Researcher: The target is gamma interferon inducible lysosomal thiol reductase from Diversisporales: MRREYYFFLACVFIVGYFLFPSNRLHPRKVLYDLNKPKVPVQLFVMSRCPDAVACESVFGEVLKQTNDITTITTNYVATLNDSAPYGASCKHEDIECIGNIQQLCFRYFYPDQATFFNFLLCLNRYIPKIGSRDWAMQCSKEMGVDYTPVDKCANSNHGRSLFIKSVGITNSYGVTKSCTIYIKGKLRCIKDDYWYDCPGGHEVNDFVRSIQDTYEGIE

The starting nanobody is: QVQLVESGGGLVQPGGSLRLSCAASGIDISDYAVGWYRQAPGKQRELVARSFPEFGAMYADSVKGRFTISRDNDKSTVYLQMNSLKPEDTAVYYCNIFGYDGKTFLPFESWGQGTQVTVSS

In silico complex, binder last:
């Protein structure tokens, strides 16, 4: 009885060390072989689109679970137009074009994807303010970064060039709907009023599974 | 294949200067942000300076006025001039490229293996 009690306590301590590791020991399926290429995820969006806001909210949660194994980027949906002030016509008017450029310029200076994505989520808290200088500056402050270089970029030919290039990339994928989701170069899901063309589902855990399967070479 | 090789580290007295170099191969650095990071023992890696193709450079507050990042695109080399060195600057210094693929705008990054800088009397 006394030996079995001691042995039971010893097993609990040993199991405790393996099941509840310190930060140096992470056995709960968050440890990846980081020598493999990260899984590319592309979100094709418009900065003032409610569907993009919904999609980006989902992928904010996806990024929290997959940051070590994925790269996530946005590219922008618009119609190229050399005569337009920003070189493209945006569905939600020129203020949306400005919003798109602000997001591209922010990513240019602050390329850490968690920082960039949290900047998007901050902007999305109030869609009618997306494209305003003050709102972008406030969201940059919340990210702990200086908005000054982003503002200069957004008011420059370089910012316009980033936008035109991003629209060109979106067109090269044949994408016309905000939000369209590609994982490793394949269409994974569309959110346009409702979710469709989403084999494998459209919940956070569904996208995490798709990314993990792709990373492990199952897909 | 992108490769980054740092050099120019060493031991220096407080108030001294060092010039770090980062030779890049397999990439044209003229279109990319190139930076220097450092990691002191027991601390997280932190940004020191980053040079952009346009819009100049950004510096950590702790090095502003003392450090200068520069690049020579023809030699595929990035420099960090470090003046008025302090013991707090002791770290391994890493060269880094961060950029976006021209066909997809997917981010990529590359790191060097680092060079030791030690500031002590």
């Amino acid at each position: 009885m006394r030996r079995e009690y001691y042995f039971f306590l010893a097993c609990v301590f040993i199991v405790g060390y393996f099941l509840f590791p310190s930060n140096r020991l992470h056995p709960r399926k968050v440890l990846y072989d980081l020598n493999k290429p990260k899984v590319p995820v592309q979100l094709f969006v418009m900065s003032r689109c409610p569907d993009a806001v919904a999609c980006e909210s989902v992928f904010g949660e996806v990024l929290k679970q997959t940051n070590d194994i994925t790269t996530i980027t946005t590219n922008y949906v618009a119609t190229l137009n050399d005569s337009a002030p920003y070189g493209a016509s945006c569905k939600h008017e020129d203020i949306e074009c400005i919003g798109n450029i602000q997001q591209l310029c922010f990513r240019y200076f602050y390329p850490d994807q968690a920082t960039f994505f949290n900047f998007l989520l901050c902007l999305n808290r109030y869609i009618p303010k997306i494209g305003s200088r003050d709102w972008a500056m406030q969201c940059s402050k919340e990210m702990g970064v200086d908005y000054t270089p982003v503002d200069k970029c957004a008011n420059s030919n370089h910012g316009r060039s980033l936008f035109i290039k991003s629209v060109g990339i979106t067109n090269s994928y044949g994408v016309t709907k905000s939000c369209t989701i590609y994982i490793k170069g394949k269409l994974r899901c569309i959110k346009d009023d409702y979710w469709y063309d989403c084999p494998g589902g459209h919940e956070v855990n569904d996208f995490v599974r798709s990314i993990q399967d792709t990373y492990e070479g199952i897909e | 294949q992108v490769q980054l090789v740092e050099s120019g580290g060493g031991l220096v007295q407080p108030g001294g200067s060092l010039r770090l170099s980062c030779a890049a191969s397999g990439i044209d650095i003229s279109d990319y942000a190139v930076g220097w990071y450092r990691q002191a023992p027991g601390k997280q890696r932190e940004l020191v300076a980053r040079s952009f193709p346009e819009f100049g450079a950004m510096y950590a507050d702790s090095v502003k006025g003392r450090f200068t990042i520069s690049r020579d695109n023809d030699k595929s080399t990035v420099y960090l001039q470090m003046n008025s060195l302090k013991p707090e600057d002791t770290a391994v210094y890493y060269c880094n490229i961060f950029g976006y693929d021209g066909k997809t705008f997917l981010p990529f990054e590359s790191w060097g293996q680092g060079t030791q800088v030690t500031v002590s009397s």

Modeller: All structures and binding effects here are predictions, not measurements, and may be mistaken.

Researcher: What does Tyr100→Trp do in the binder's CDR3?

Modeller: It is predicted to destabilize the complex greatly. Tyrosine rests against target Arg107, whereas the tryptophan variant has no reliable placement. The larger ring may not fit there.

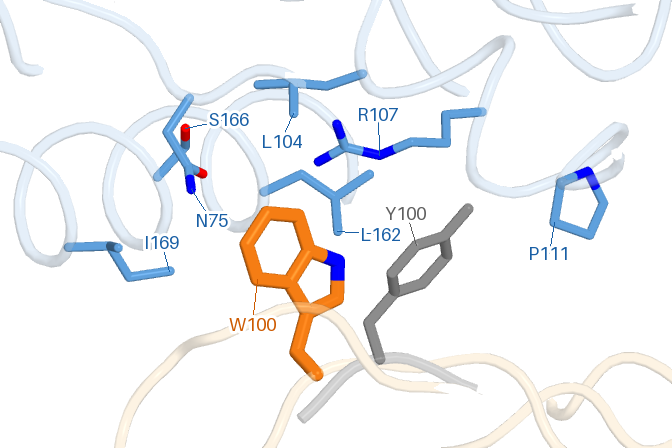
Tyr100→Trp, with the old side chain gray, the new one orange and target residues, including Leu104 and Arg107, blue. Throughout, dashed lines are the polar contacts of just the one model drawn; a bond that most other predictions lack is treated as absent in the text.

Researcher: And Arg50→Val, in CDR2?

Modeller: This too is predicted to destabilize the complex sharply. Arginine lies against target Pro111. The valine variant's position is uncertain, but a short, branched side chain probably cannot match arginine's reach or polar interactions.

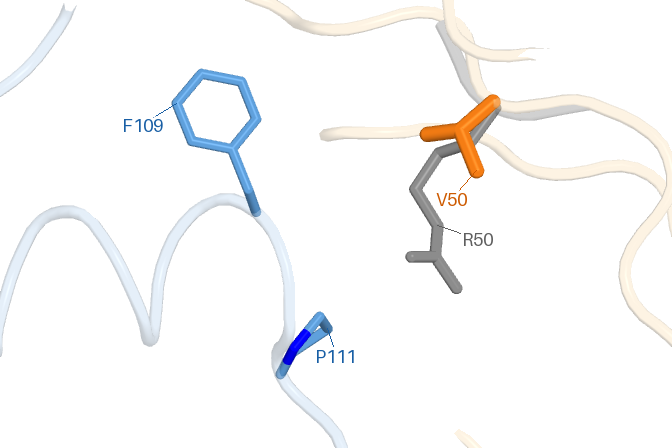
Arg50→Val overlaid on the earlier pose, beside target Phe109 and Pro111.

Researcher: What about Pro53→Gly in the same loop?

Modeller: It is predicted to destabilize the complex. Proline only grazes target Tyr108, yet glycine leaves the docking unresolved. Proline may matter mainly by stiffening CDR2.

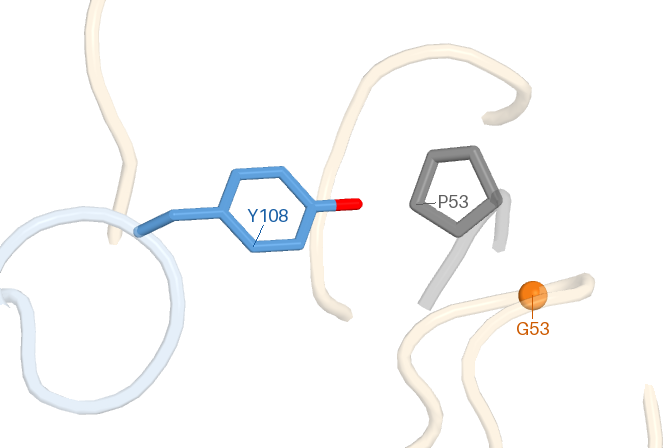
Pro53→Gly beside target Tyr108.

Researcher: How does Phe105→Trp fare in CDR3?

Modeller: A large destabilization is predicted. Phenylalanine sits against Lys165, Ser166 and Ile169 on a target helix. Tryptophan gives no dependable pose, perhaps because its second ring crowds that surface.

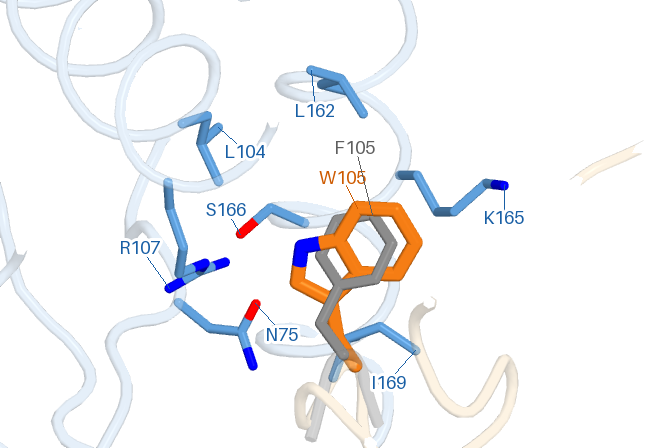
Phe105→Trp with target residues including Lys165, Ser166 and Ile169.

Researcher: And Phe105→Ile?

Modeller: Isoleucine is also predicted to destabilize the complex greatly, and its contacts with that helix cannot be established. Taken with tryptophan, this suggests that being hydrophobic is insufficient, and that phenylalanine's size and flat shape matter.

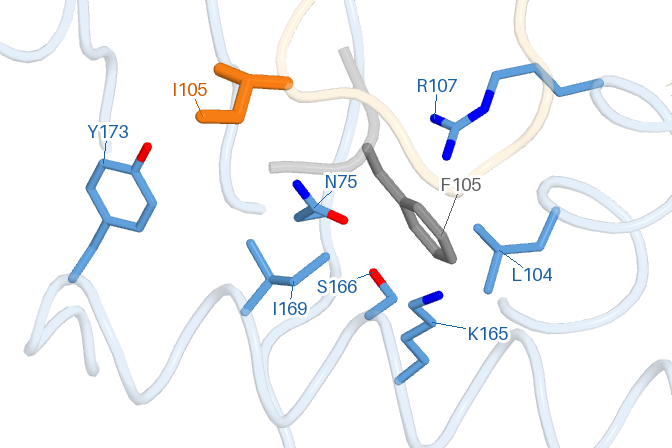
Phe105→Ile overlaid on the earlier pose, near target Lys165, Ser166 and Ile169.

Researcher: What happens with Pro107→Asn, also in CDR3?

Modeller: The change is predicted to destabilize the complex severely. Proline meets Thr71 and Thr73 on a target strand, while the asparagine variant cannot be placed with confidence. A polar amide may suit this spot poorly.

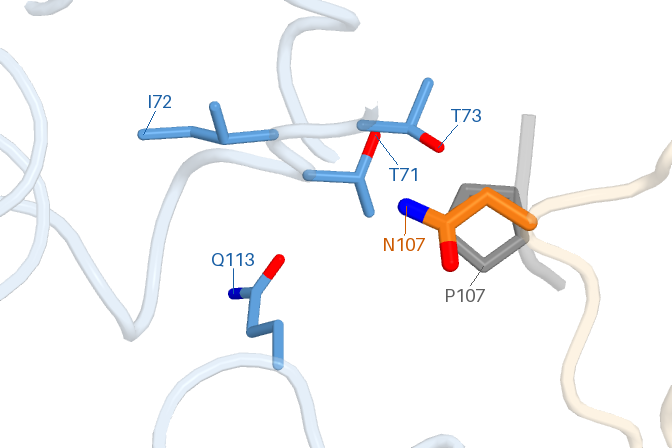
Pro107→Asn with target Thr71, Ile72, Thr73 and Gln113.

Researcher: Back in CDR2, what does Phe52→Arg do?

Modeller: It is predicted to destabilize the complex strongly. Phenylalanine nestles against target Tyr108 and Phe109. Arginine yields no trustworthy arrangement, plausibly because a flexible, charged chain replaces a ring in an aromatic cluster.

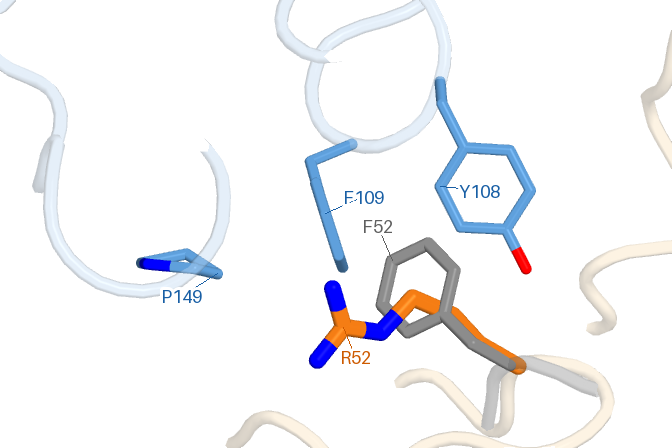
Phe52→Arg overlaid on the earlier pose, with target Tyr108, Phe109 and Pro149.

Researcher: And Phe52→Trp?

Modeller: This is predicted to destabilize the complex, though less than arginine. Its pose is also uncertain, so contact with the two target rings cannot be confirmed. Aromatic character may help, while the extra bulk may hinder.

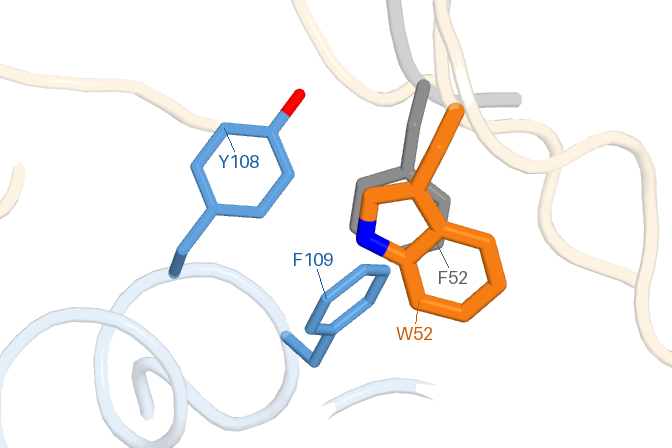
Phe52→Trp beside target Tyr108 and Phe109.

Researcher: What comes of Gly102→Tyr in CDR3?

Modeller: Predicted stability is about the same. Glycine brushes target Lys165 and Ile169, and tyrosine leans on Lys165 without evident benefit. There seems to be room here, but the change is not kept.

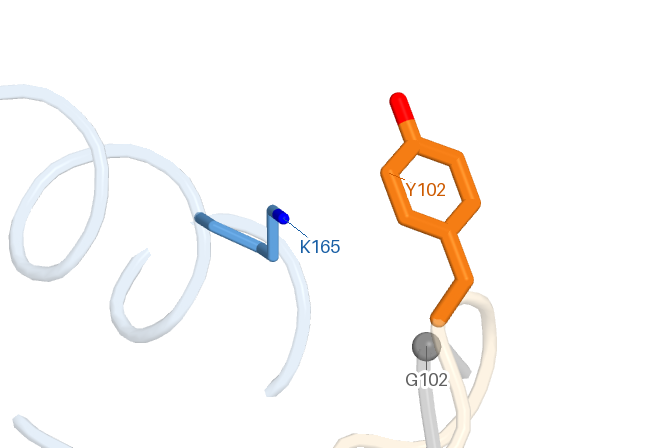
Gly102→Tyr beside target Lys165.

Researcher: How about Met58→Ala in CDR2?

Modeller: Alanine is predicted to destabilize the complex. Methionine lies along target Phe109 and Tyr110, and without it the binder's placement is unclear. A lone methyl group probably covers too little of those rings.

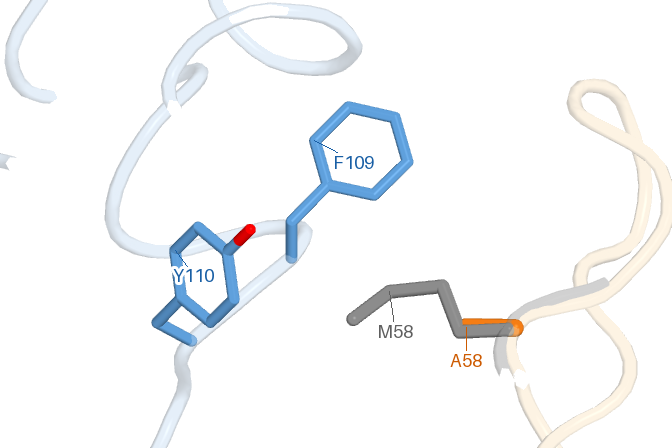
Met58→Ala overlaid on the earlier pose, with target Phe109 and Tyr110.

Researcher: What does Leu106→Ile do in CDR3?

Modeller: It is predicted to stabilize the complex, and this variant replaces the starting sequence as the best design so far. Both side chains touch target Pro40 and Gln42, so the contacts do not explain the gain. Isoleucine branches nearer the backbone, which may favor an extended shape beside the target's strands.

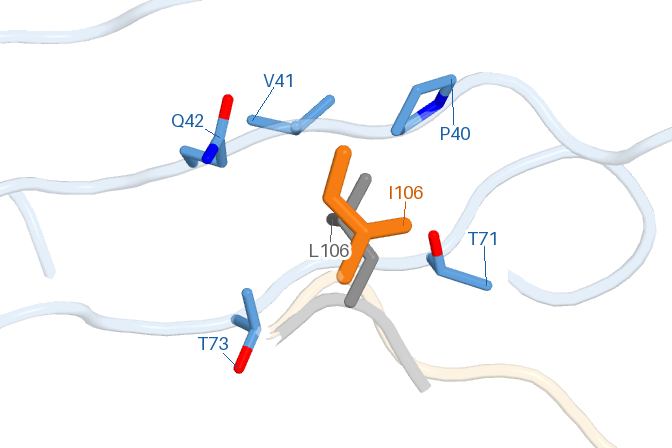
Leu106→Ile with target residues including Pro40, Gln42 and Thr71.

Researcher: With Ile106 in the binder, what about Lys103→Asp in CDR3?

Modeller: That is predicted to destabilize the complex greatly. Lysine only skims target Ile169, and aspartate makes no consistent contact. Elsewhere, binder Thr104 loses a backbone hydrogen bond to target Gln42, while binder Phe55 and Phe105 part from target Cys153 and Asn75, respectively. Reversing the charge may shift how the binder sits.

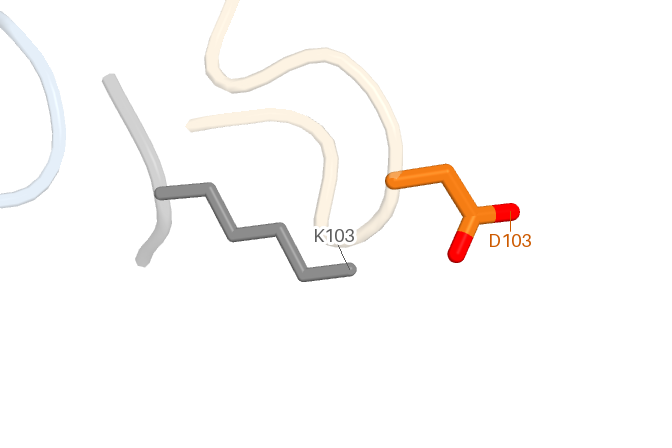
Lys103→Asp, with the old binder overlaid on the new pose and no target residue close enough to draw.

Researcher: And Gly102→Asp, next door?

Modeller: This is predicted to stabilize the complex greatly, and it joins Ile106 in the best design so far. Like glycine, aspartate only brushes target Lys165 and Ile169. Elsewhere, binder Arg50 gains a hydrogen bond to the backbone of target Tyr108, and binder Ile106 reaches target Thr71. Binder Pro107 trades target Thr71 for Arg107, and binder Phe105 leaves target Asn75. Attraction to the target's Lys165 or a less floppy loop could contribute, though the local contacts establish neither.

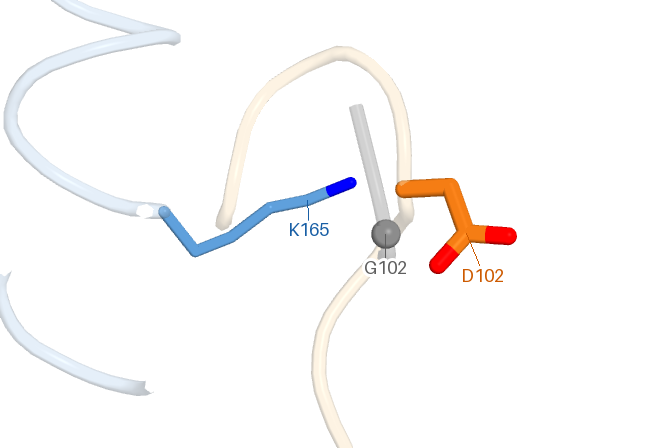
Gly102→Asp beside target Lys165.

Researcher: From there, what does Pro107→Ala do in CDR3?

Modeller: It is predicted to leave stability essentially unchanged, so proline stays. Alanine loses target Arg107 but still touches target Thr73 and adds a backbone hydrogen bond to it. Binder Phe98, Tyr100 and Phe105 pick up target Arg107, Thr73 and Leu104, respectively. However, binder Thr104 loses its backbone hydrogen bond to target Asn75, and binder Ile106 leaves target Thr71. The gains and losses may cancel.

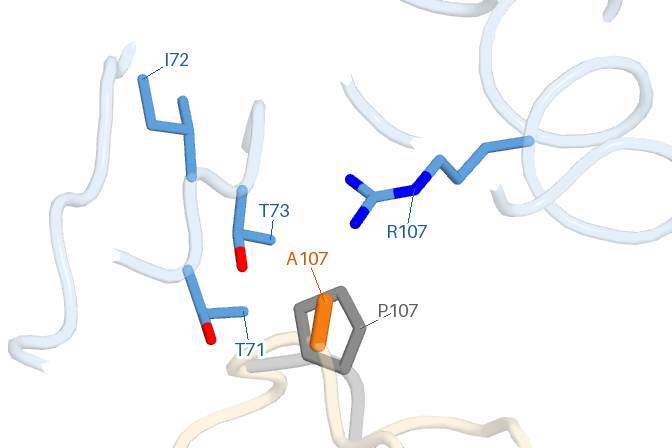
Pro107→Ala with target Thr71, Ile72, Thr73 and Arg107.

Researcher: What about Ile106→Tyr in that loop?

Modeller: Tyrosine is predicted to destabilize the complex sharply. It keeps target Pro40 and Gln42, even hydrogen bonding to the latter, but loses target Thr71. Although binder Phe105 gains target Leu104 and binder Pro107 regains target Thr71, the backbone hydrogen bond from binder Thr104 to target Asn75 disappears. The bulky ring may push the loop out of alignment.

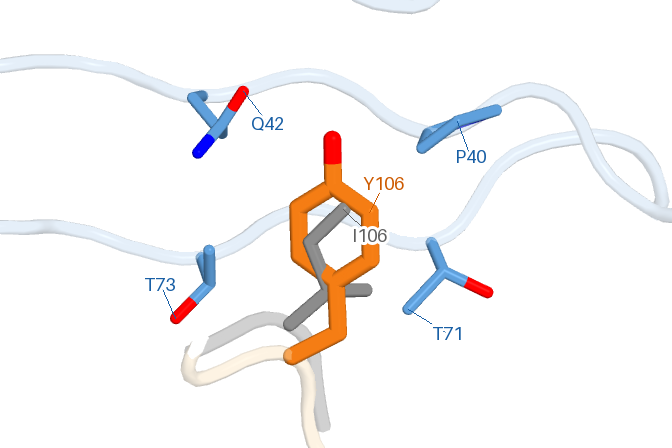
Ile106→Tyr with target Pro40, Gln42, Thr71 and Thr73.

Researcher: How does Phe98→Leu fare, earlier in CDR3?

Modeller: It is predicted to destabilize the complex. Phenylalanine spans target Tyr108 and Pro111, while leucine reaches only Pro111. Binder Arg50 loses its hydrogen bonds to the backbone of target Tyr108 and Phe109, and binder Glu54 no longer rests on target His158. New contacts from binder Met58, Asp102 and Phe105 apparently do not compensate. The ring may help seat CDR2.

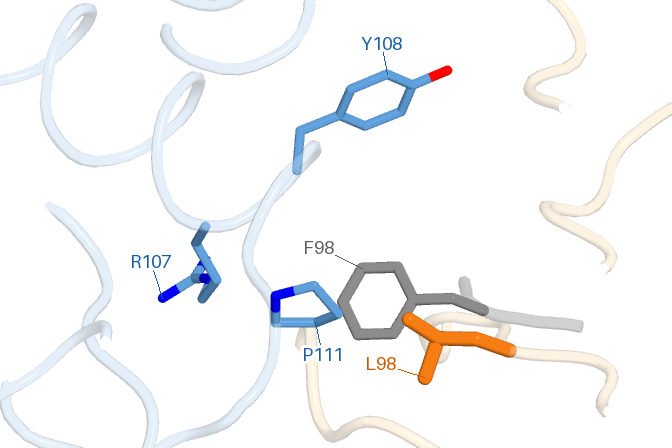
Phe98→Leu with target Arg107, Tyr108 and Pro111.

Researcher: And Tyr100→Gly in CDR3?

Modeller: A large destabilization of the complex is predicted. In the best design so far, tyrosine only lightly touches target Leu104, Arg107, Tyr108 and Leu162, yet glycine leaves no reliable pose. Such light contacts hardly explain the loss, so tyrosine may also support the loop's shape.

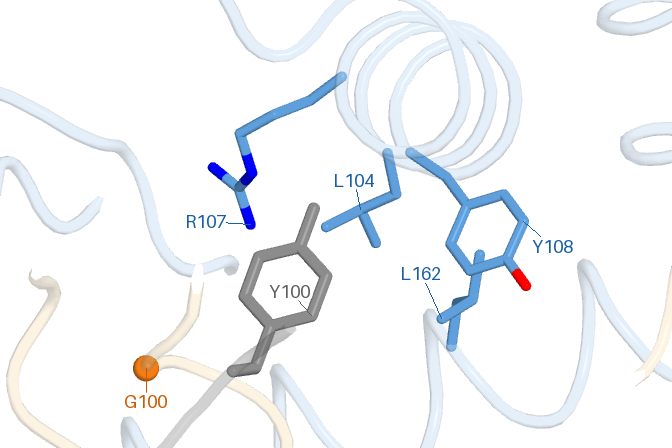
Tyr100→Gly with target Leu104, Arg107, Tyr108 and Leu162.

Researcher: Which design is best overall?

Modeller: The one carrying Gly102→Asp/Leu106→Ile, a pair predicted to stabilize the complex greatly relative to the start: QVQLVESGGGLVQPGGSLRLSCAASGIDISDYAVGWYRQAPGKQRELVARSFPEFGAMYADSVKGRFTISRDNDKSTVYLQMNSLKPEDTAVYYCNIFGYDDKTFIPFESWGQGTQVTVSS

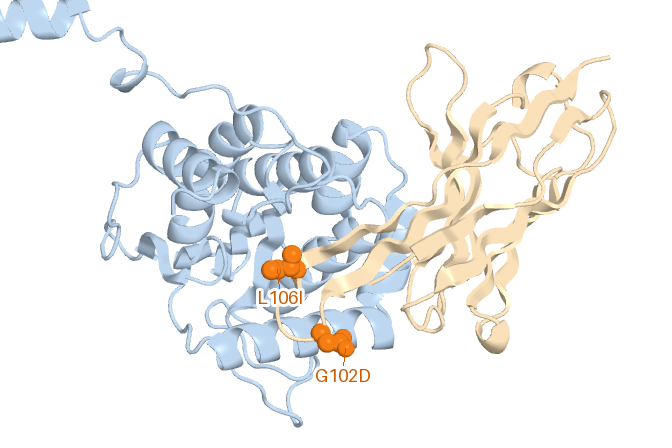
The final complex, with the target pale blue, the binder pale orange and the Gly102→Asp/Leu106→Ile side chains as orange spheres.

Researcher: What does this target want from a binder?

Modeller: The predictions favor covering the target's Tyr108 to Pro111 stretch with binder Phe52, Phe55, Phe98 and the long Met58, while binder Arg50 hydrogen bonds to its backbone. Binder Glu54 and Phe55 also meet target His158, though neither is varied.

In CDR3, they favor phenylalanine at 105 against the target helix bearing Ile169. Along the target's strands, they favor backbone hydrogen bonds from binder Thr104, isoleucine at 106 and a compact proline or alanine at 107. Aspartate is favored at binder position 102, but not in place of Lys103.

They argue against larger rings at binder positions 52, 100 and 105, and against tyrosine at 106, arginine at 52 or asparagine at 107. They also disfavor trimming the binder's Arg50, Met58, Phe98 or Phe105, and putting glycine in place of its Pro53 or Tyr100, however light their contacts look.